The target was a Pseudomonas protein containing a DUF3077 domain, and the sequence used may represent just that domain. Its binding site was a largely helical surface mixing nonpolar and charged side chains, against which an 82-residue minibinder laid its second and third helices.

Target sequence: MNERVQVNTAGDATFSNHNSSNLPFFRVCPGISGEEALEQASILMNCVNTLTQLASVGDSNNALAWAAHYLGEQAKALVDDVTAGIQIAESRQA

Starting binder: DIVKIIEKLIKKFSKKGKGNWKYLDRDVLLDQMEDLIEIIEVIDKLLEESKDGIDDAIRKLLKKILKNAEETLESLMEMIKQ

Here is the predicted structure of the unmutated complex.
């Protein structure tokens, strides 16, 4: 019975396509502990939540909204890459 | 679905503005909501499907992220209604 599954980032998730070619500026690096990657995603989502609330009170130059968007992209990429890492770990258990 | 509804609401409210930052409000908010929805859907699926293959620490973190994403999405929806 396999009770402990080691999950790492897959290195597949890319993000930040803010250019005319619609190409990603960034990629999640592979081999990071899934727990550490999700802890970072949780921290980033807390920042996104706070920035979103601040932007709702006033954000005349959109800096808060863009910051929340950029950090949210990072959180999404981390979740996506750990998801891919889980699929890899599950395939090795089969 | 929810993304399409949010798109329509943003379109109705964001018609005028000057400078790139004002025009980006609608696009930025839409992109944020889309990311949050996708995070929610991925995490919901993982928690439902991976009951035996995921460490408790990872499951706890996924639930924390899920709750935060849902709360953030609600805040964005409220901002658009104003």
């Amino acid at each position: 019975m396999n009770e402990r599954v080691q999950v790492n980032t897959a290195g597949d998730a890319t993000f930040s396509n803010h250019n005319s070619s619609n190409l990603p500026f960034f990629r999640v690096c592979p081999g990071i502990s899934g727990e550490e990657a999700l802890e970072q995603a949780s921290i980033l989502m807390n920042c996104v939540n706070t920035l979103t609330q601040l932007a709702s009170v006033g954000d005349s130059n959109n800096a808060l909204a863009w910051a929340a968007h950029y950090l949210g992209e990072q959180a999404k990429a981390l979740v996506d890459d750990v998801t891919a890492g889980i699929q890899i770990a599950e395939s090795r258990q089969a | 679905d929810i993304v399409k509804i949010i798109e329509k609401l943003i379109k109705k409210f964001s018609k005028k503005g000057k400078g790139n930052w004002k025009y980006l409000d609608r696009d930025v908010l839409l992109d944020q909501m889309e990311d949050l929805i996708e995070i929610i859907e991925v995490i919901d699926k993982l928690l439902e499907e991976s009951k035996d293959g995921i460490d408790d620490a990872i499951r706890k973190l996924l639930k924390k992220i899920l709750k935060n994403a849902e709360e953030t999405l609600e805040s964005l929806m409220e901002m658009i209604k104003q």

All structures and outcomes described here were computed rather than measured. Each variant carried mutations in the binder and was compared with the template, the best design up to that point.

The D35V+I58M+L61E+T72Y variant was predicted to bind less tightly than the template. On helix 2, D35V relieved a like-charge pairing with target E73, but on helix 3, L61E created one with target E39. M58 reached more of the target than isoleucine had, while Y72 shifted its hydrogen bond from target N49 to T52. The new repulsion may have outweighed any gains.

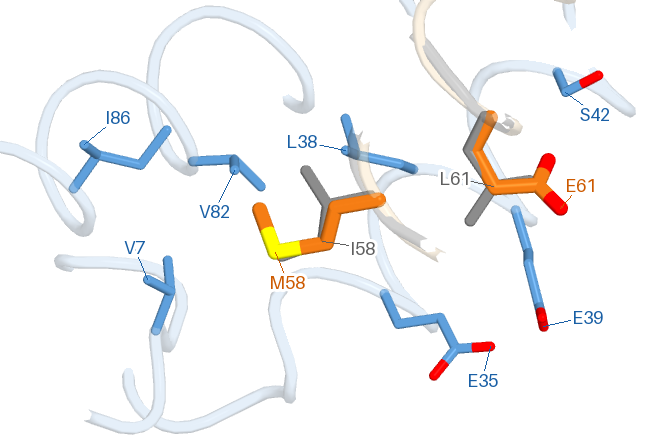
I58M and L61E near target E35, L38 and E39, with old side chains gray, new ones orange and target residues blue. Throughout, dashed lines are the polar contacts of just the one model drawn; the text goes by what most predictions agree on, which may be fewer bonds.

In the model, E38M+L76G sharply lowered affinity. Methionine in helix 2 still lay against target K76 but could not keep the glutamate's salt bridge. Glycine in helix 3 gave up the leucine's contact with target T52, and it also tends to destabilize helices. Either loss could have been responsible.

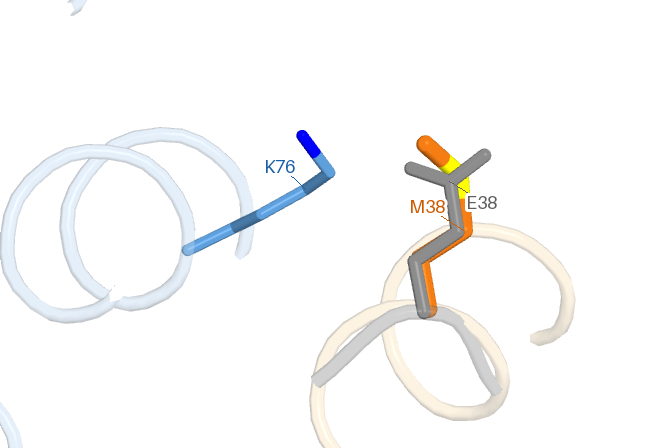
E38M beside target K76.

D31N+L46N+L61D+A69K was computed to be strongly destabilizing for binding. No reliable placement of the binder emerged, so the new contacts were unknown. Two leucines that had rested on the target, L46 against T83 and I86 and L61 against E35, L38 and E39, had become short and polar, a plausible cause.

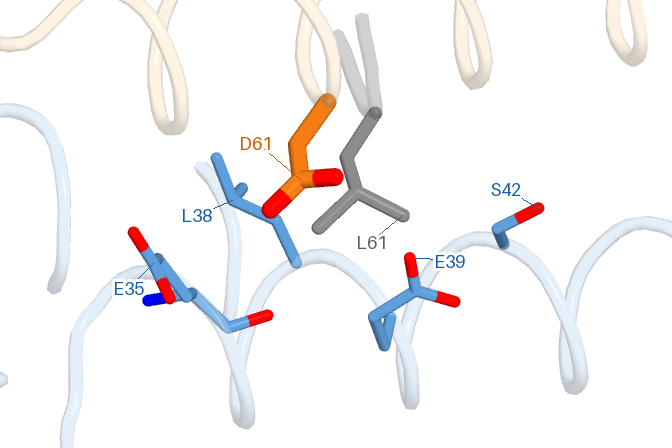
L61D with target E35, L38, E39 and S42.

V28Y+Q32L, both on helix 2, was a probable severe impairment. This complex also could not be modelled with confidence. V28 had fitted against target A65 and W66, where tyrosine may have been too bulky, and leucine could not reproduce the hydrogen bond from Q32 to target T52.

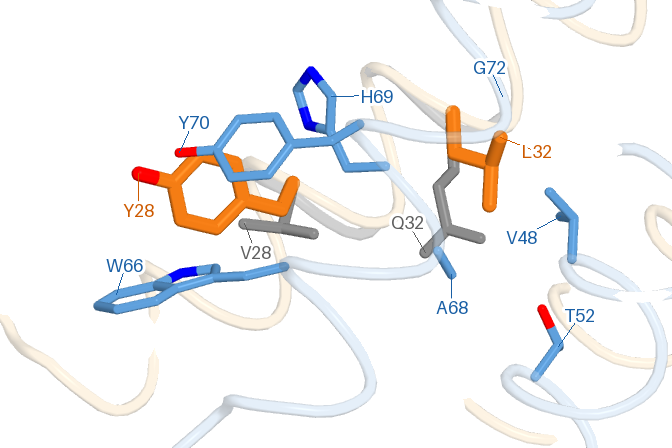
V28Y and Q32L near target T52, W66 and H69.

With Q32P+L62M in place, predicted binding fell steeply. The binder docked differently: residue 32 moved from target T52 and H69 to S42, and residue 62 from target L38 to T52. Proline lacks the backbone NH that a helix needs and may have distorted helix 2.

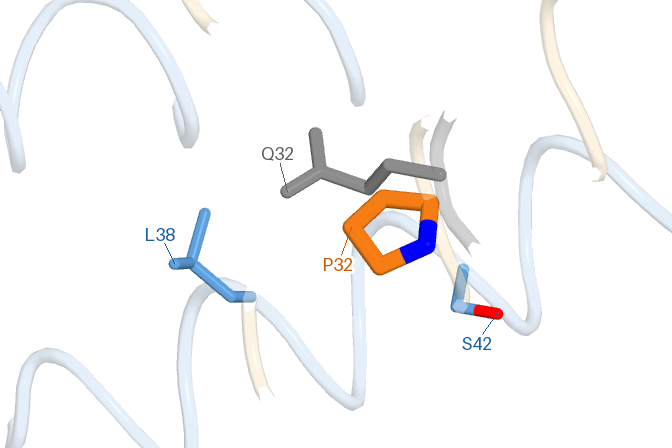
Q32P near target L38 and S42, with the old binder laid onto the new pose.

The L61T variant was expected to bind less tightly than the template. Leucine had spanned target E35, L38 and E39, whereas the shorter threonine reached only L38. Binder I43 also lost touch with target V79. This single mutation suggested that position 61 benefited from leucine's nonpolar reach.

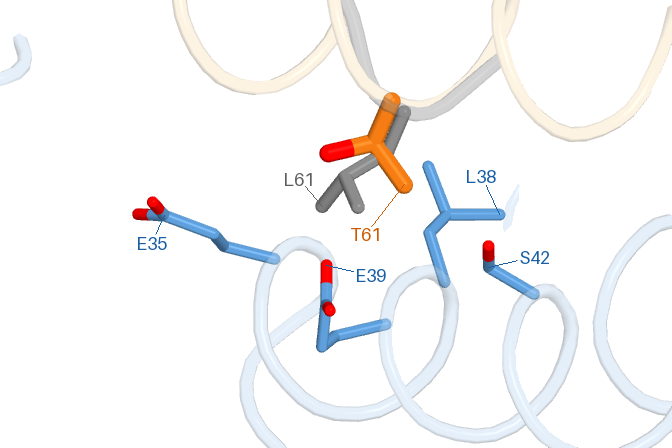
L61T with target E35, L38 and E39.

According to the model, L61M+L62M probably lowered affinity. M61 kept target L38 and E39 but lost E35, while M62 added target V79 to its contact with L38. Elsewhere, binder D55 gained a salt bridge to target R4, but binder L46 and T72 lost packing. Nonpolar character alone seemed insufficient, perhaps because flexible methionines fitted less snugly.

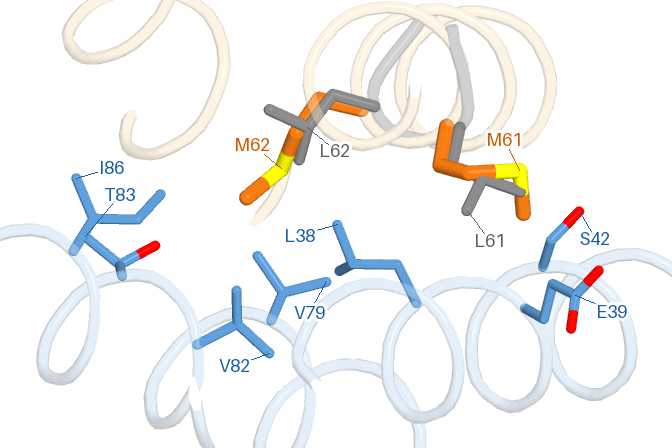
L61M and L62M near target L38, E39 and V79.

D55S was computed to be stabilizing for binding. The aspartate, in the loop before helix 3, had sat close to target E35, acid against acid. The neutral serine lay against target R4 instead, and relief of that repulsion was the likely benefit. This variant became the template.

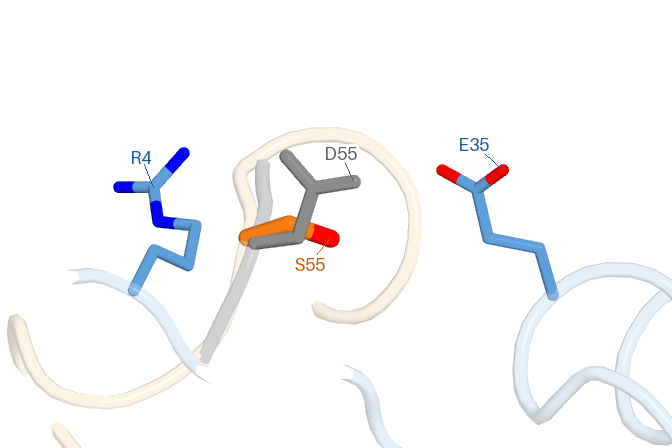
D55S with target R4 and E35.

I65M was a probable major impairment. In helix 3, isoleucine had nestled among target L38, A41, S42 and V79. Methionine exchanged V79 for M45, and binder L36, V42 and L46 each lost a target contact. The longer, unbranched side chain may have disturbed the seating of neighboring helix 2.

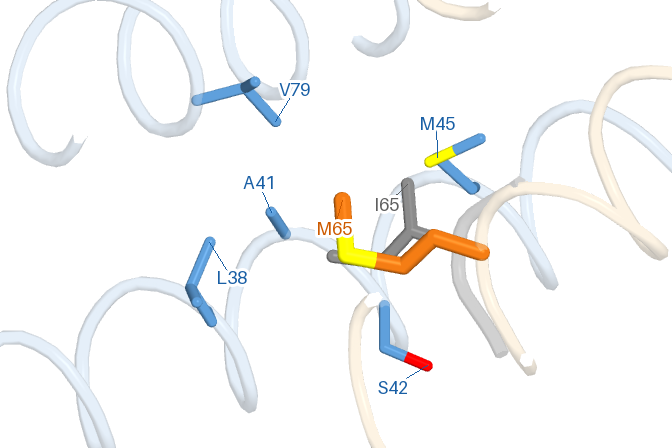
I65M among target L38, A41, S42, M45 and V79.

With V28I+L46M+K64E+L76M in place, predicted binding dropped a long way. Three nonpolar interface residues had been reshaped at once, and K64, which only grazed target S42, had reversed charge. The model offered no trustworthy complex, so the cause remained unresolved.

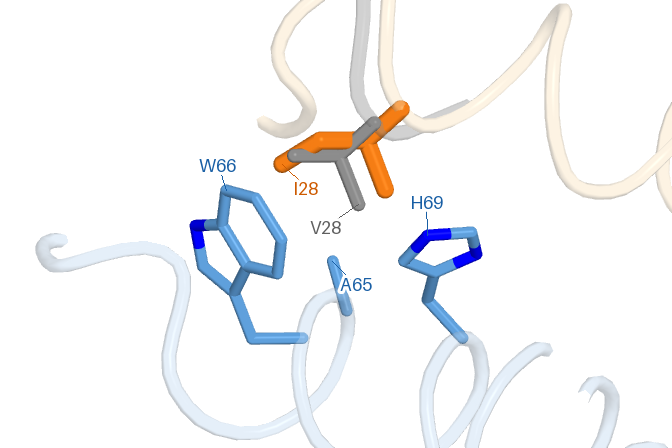
V28I beside target A65, W66 and H69.

The G53L+N68D variant was predicted to bind more tightly than the template. At the end of helix 2, glycine had made no lasting contact, whereas leucine reached target V5, A89, E90 and Q93. In helix 3, D68 kept the asparagine's hydrogen bond to target N46 and added one to N49, as a carboxylate can do with amide donors. Binder E71 also bonded to target N49, although some packing was lost elsewhere. Both mutations were carried forward, their separate contributions unknown.

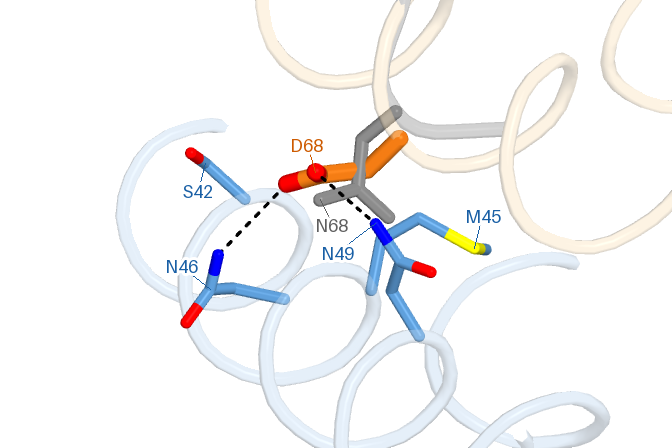
N68D with target M45, N46 and N49.

In the model, K22R left affinity about the same. Neither lysine nor arginine at this helix 2 position made steady contact with the target, and the charge was conserved. The template kept its lysine.

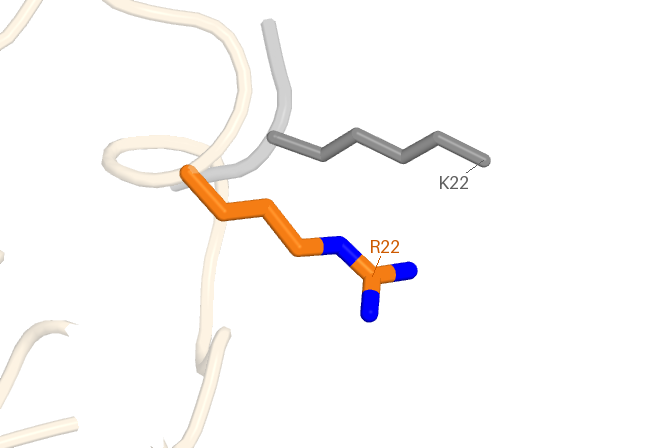
K22R, with no target residue close enough to be drawn.

D1S+D25L+Q32D+I58E was computed to stabilize binding. I58 had simply rested on target L38. Glutamate kept that contact while adding a salt bridge to target R4 and a hydrogen bond to the backbone of target E35. On helix 2, L25 gained a contact with target N62, and D32 hydrogen-bonded to target H69, which the glutamine had by then only brushed. S1 stayed clear of the target, while the backbone of binder L53 gained a hydrogen bond to target R4. All four mutations entered the template, and none could be credited alone.

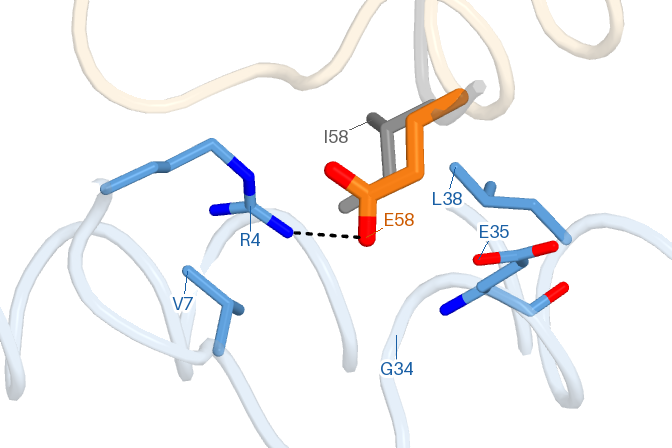
I58E with target R4, E35 and L38.

V28L+E71Q probably made little difference to predicted binding. Leucine lay against target W66 and H69 as valine had, and glutamine preserved the hydrogen bond to target N49, suggesting that this bond needed no charge. The backbone bond from binder L53 to target R4 disappeared. The template was retained.

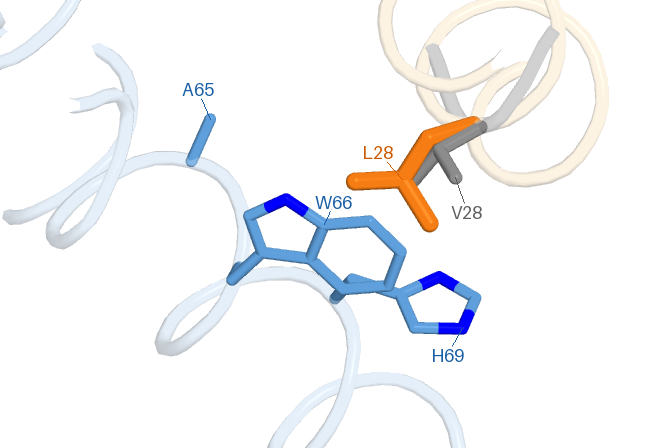
V28L beside target A65, W66 and H69.

With I10M+L25I+E38Y+E58K in place, predicted binding fell markedly. K58 lost the salt bridge to target R4 and the bond to the target E35 backbone, and Y38 lost the salt bridge to target K76. Binder L53 also lost its bond to R4. I25 and Y38 touched more target residues than their predecessors, and M10, in helix 1, touched none. The extra packing apparently could not replace the charge pairs.

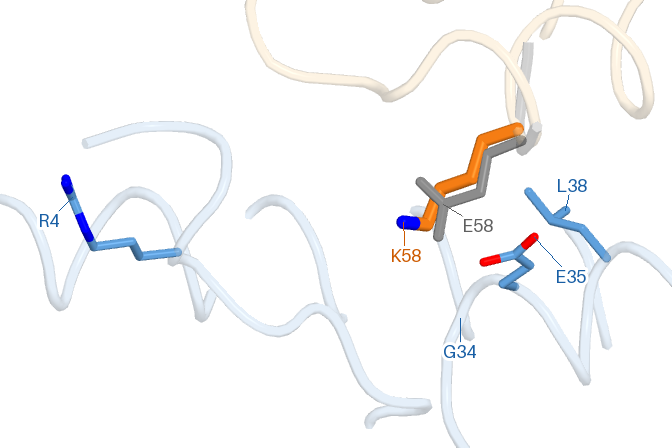
E58K with target R4, E35 and L38.

The L46I+E71Q variant was predicted to bind about as tightly as the template. Isoleucine kept the leucine's contact with target I86, and Q71 again bonded to target N49. A few new contacts, including a hydrogen bond from binder K64 to target S42, brought no clear benefit, and neither mutation was kept.

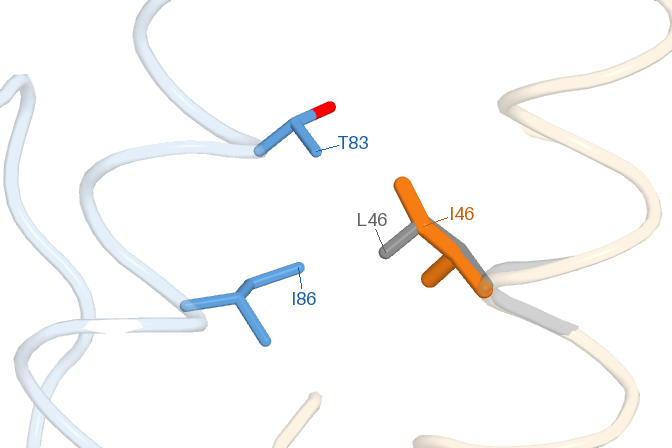
L46I beside target T83 and I86.

The best design therefore carried D1S+D25L+Q32D+G53L+D55S+I58E+N68D. Its interface was modelled with confidence, and its predicted binding was far better than that of the starting binder.

Final binder: SIVKIIEKLIKKFSKKGKGNWKYLLRDVLLDDMEDLIEIIEVIDKLLEESKDLISDAERKLLKKILKDAEETLESLMEMIKQ

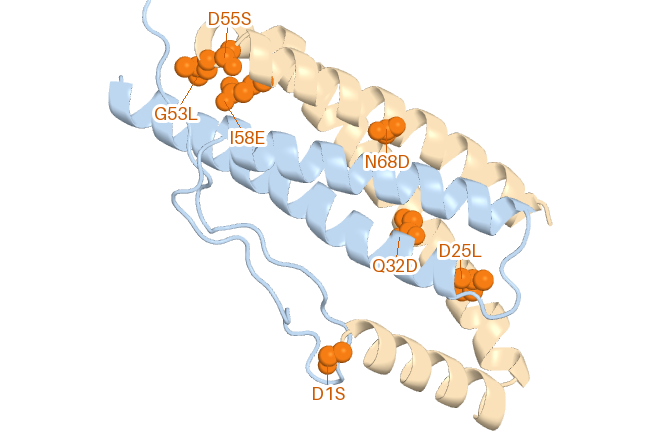
The final complex, with the target pale blue, the binder pale orange and side chains differing from the start as orange spheres.

The predictions favored a closely fitted nonpolar core on helix 3, with binder L61 and L62 on target L38 and I65 against target A41, S42 and M45. The clearest evidence was for leucine at 61 and isoleucine at 65. Along helix 2, valine or leucine suited position 28 against target W66 and H69, leucine or isoleucine suited 46 against target I86, and leucine at 53 extended the interface to target V5.

Around this core, the favored designs matched the target's polar groups: binder E38 with target K76, E58 with R4, D32 with H69, D68 with N46 and N49, and glutamate or glutamine at 71 with N49. The predictions argued against aspartate at 55, short or acidic residues at 61 and methionine at 65. Less directly, since other mutations came with them, they also disfavored breaking either salt bridge and putting proline or glycine into the contacting helices.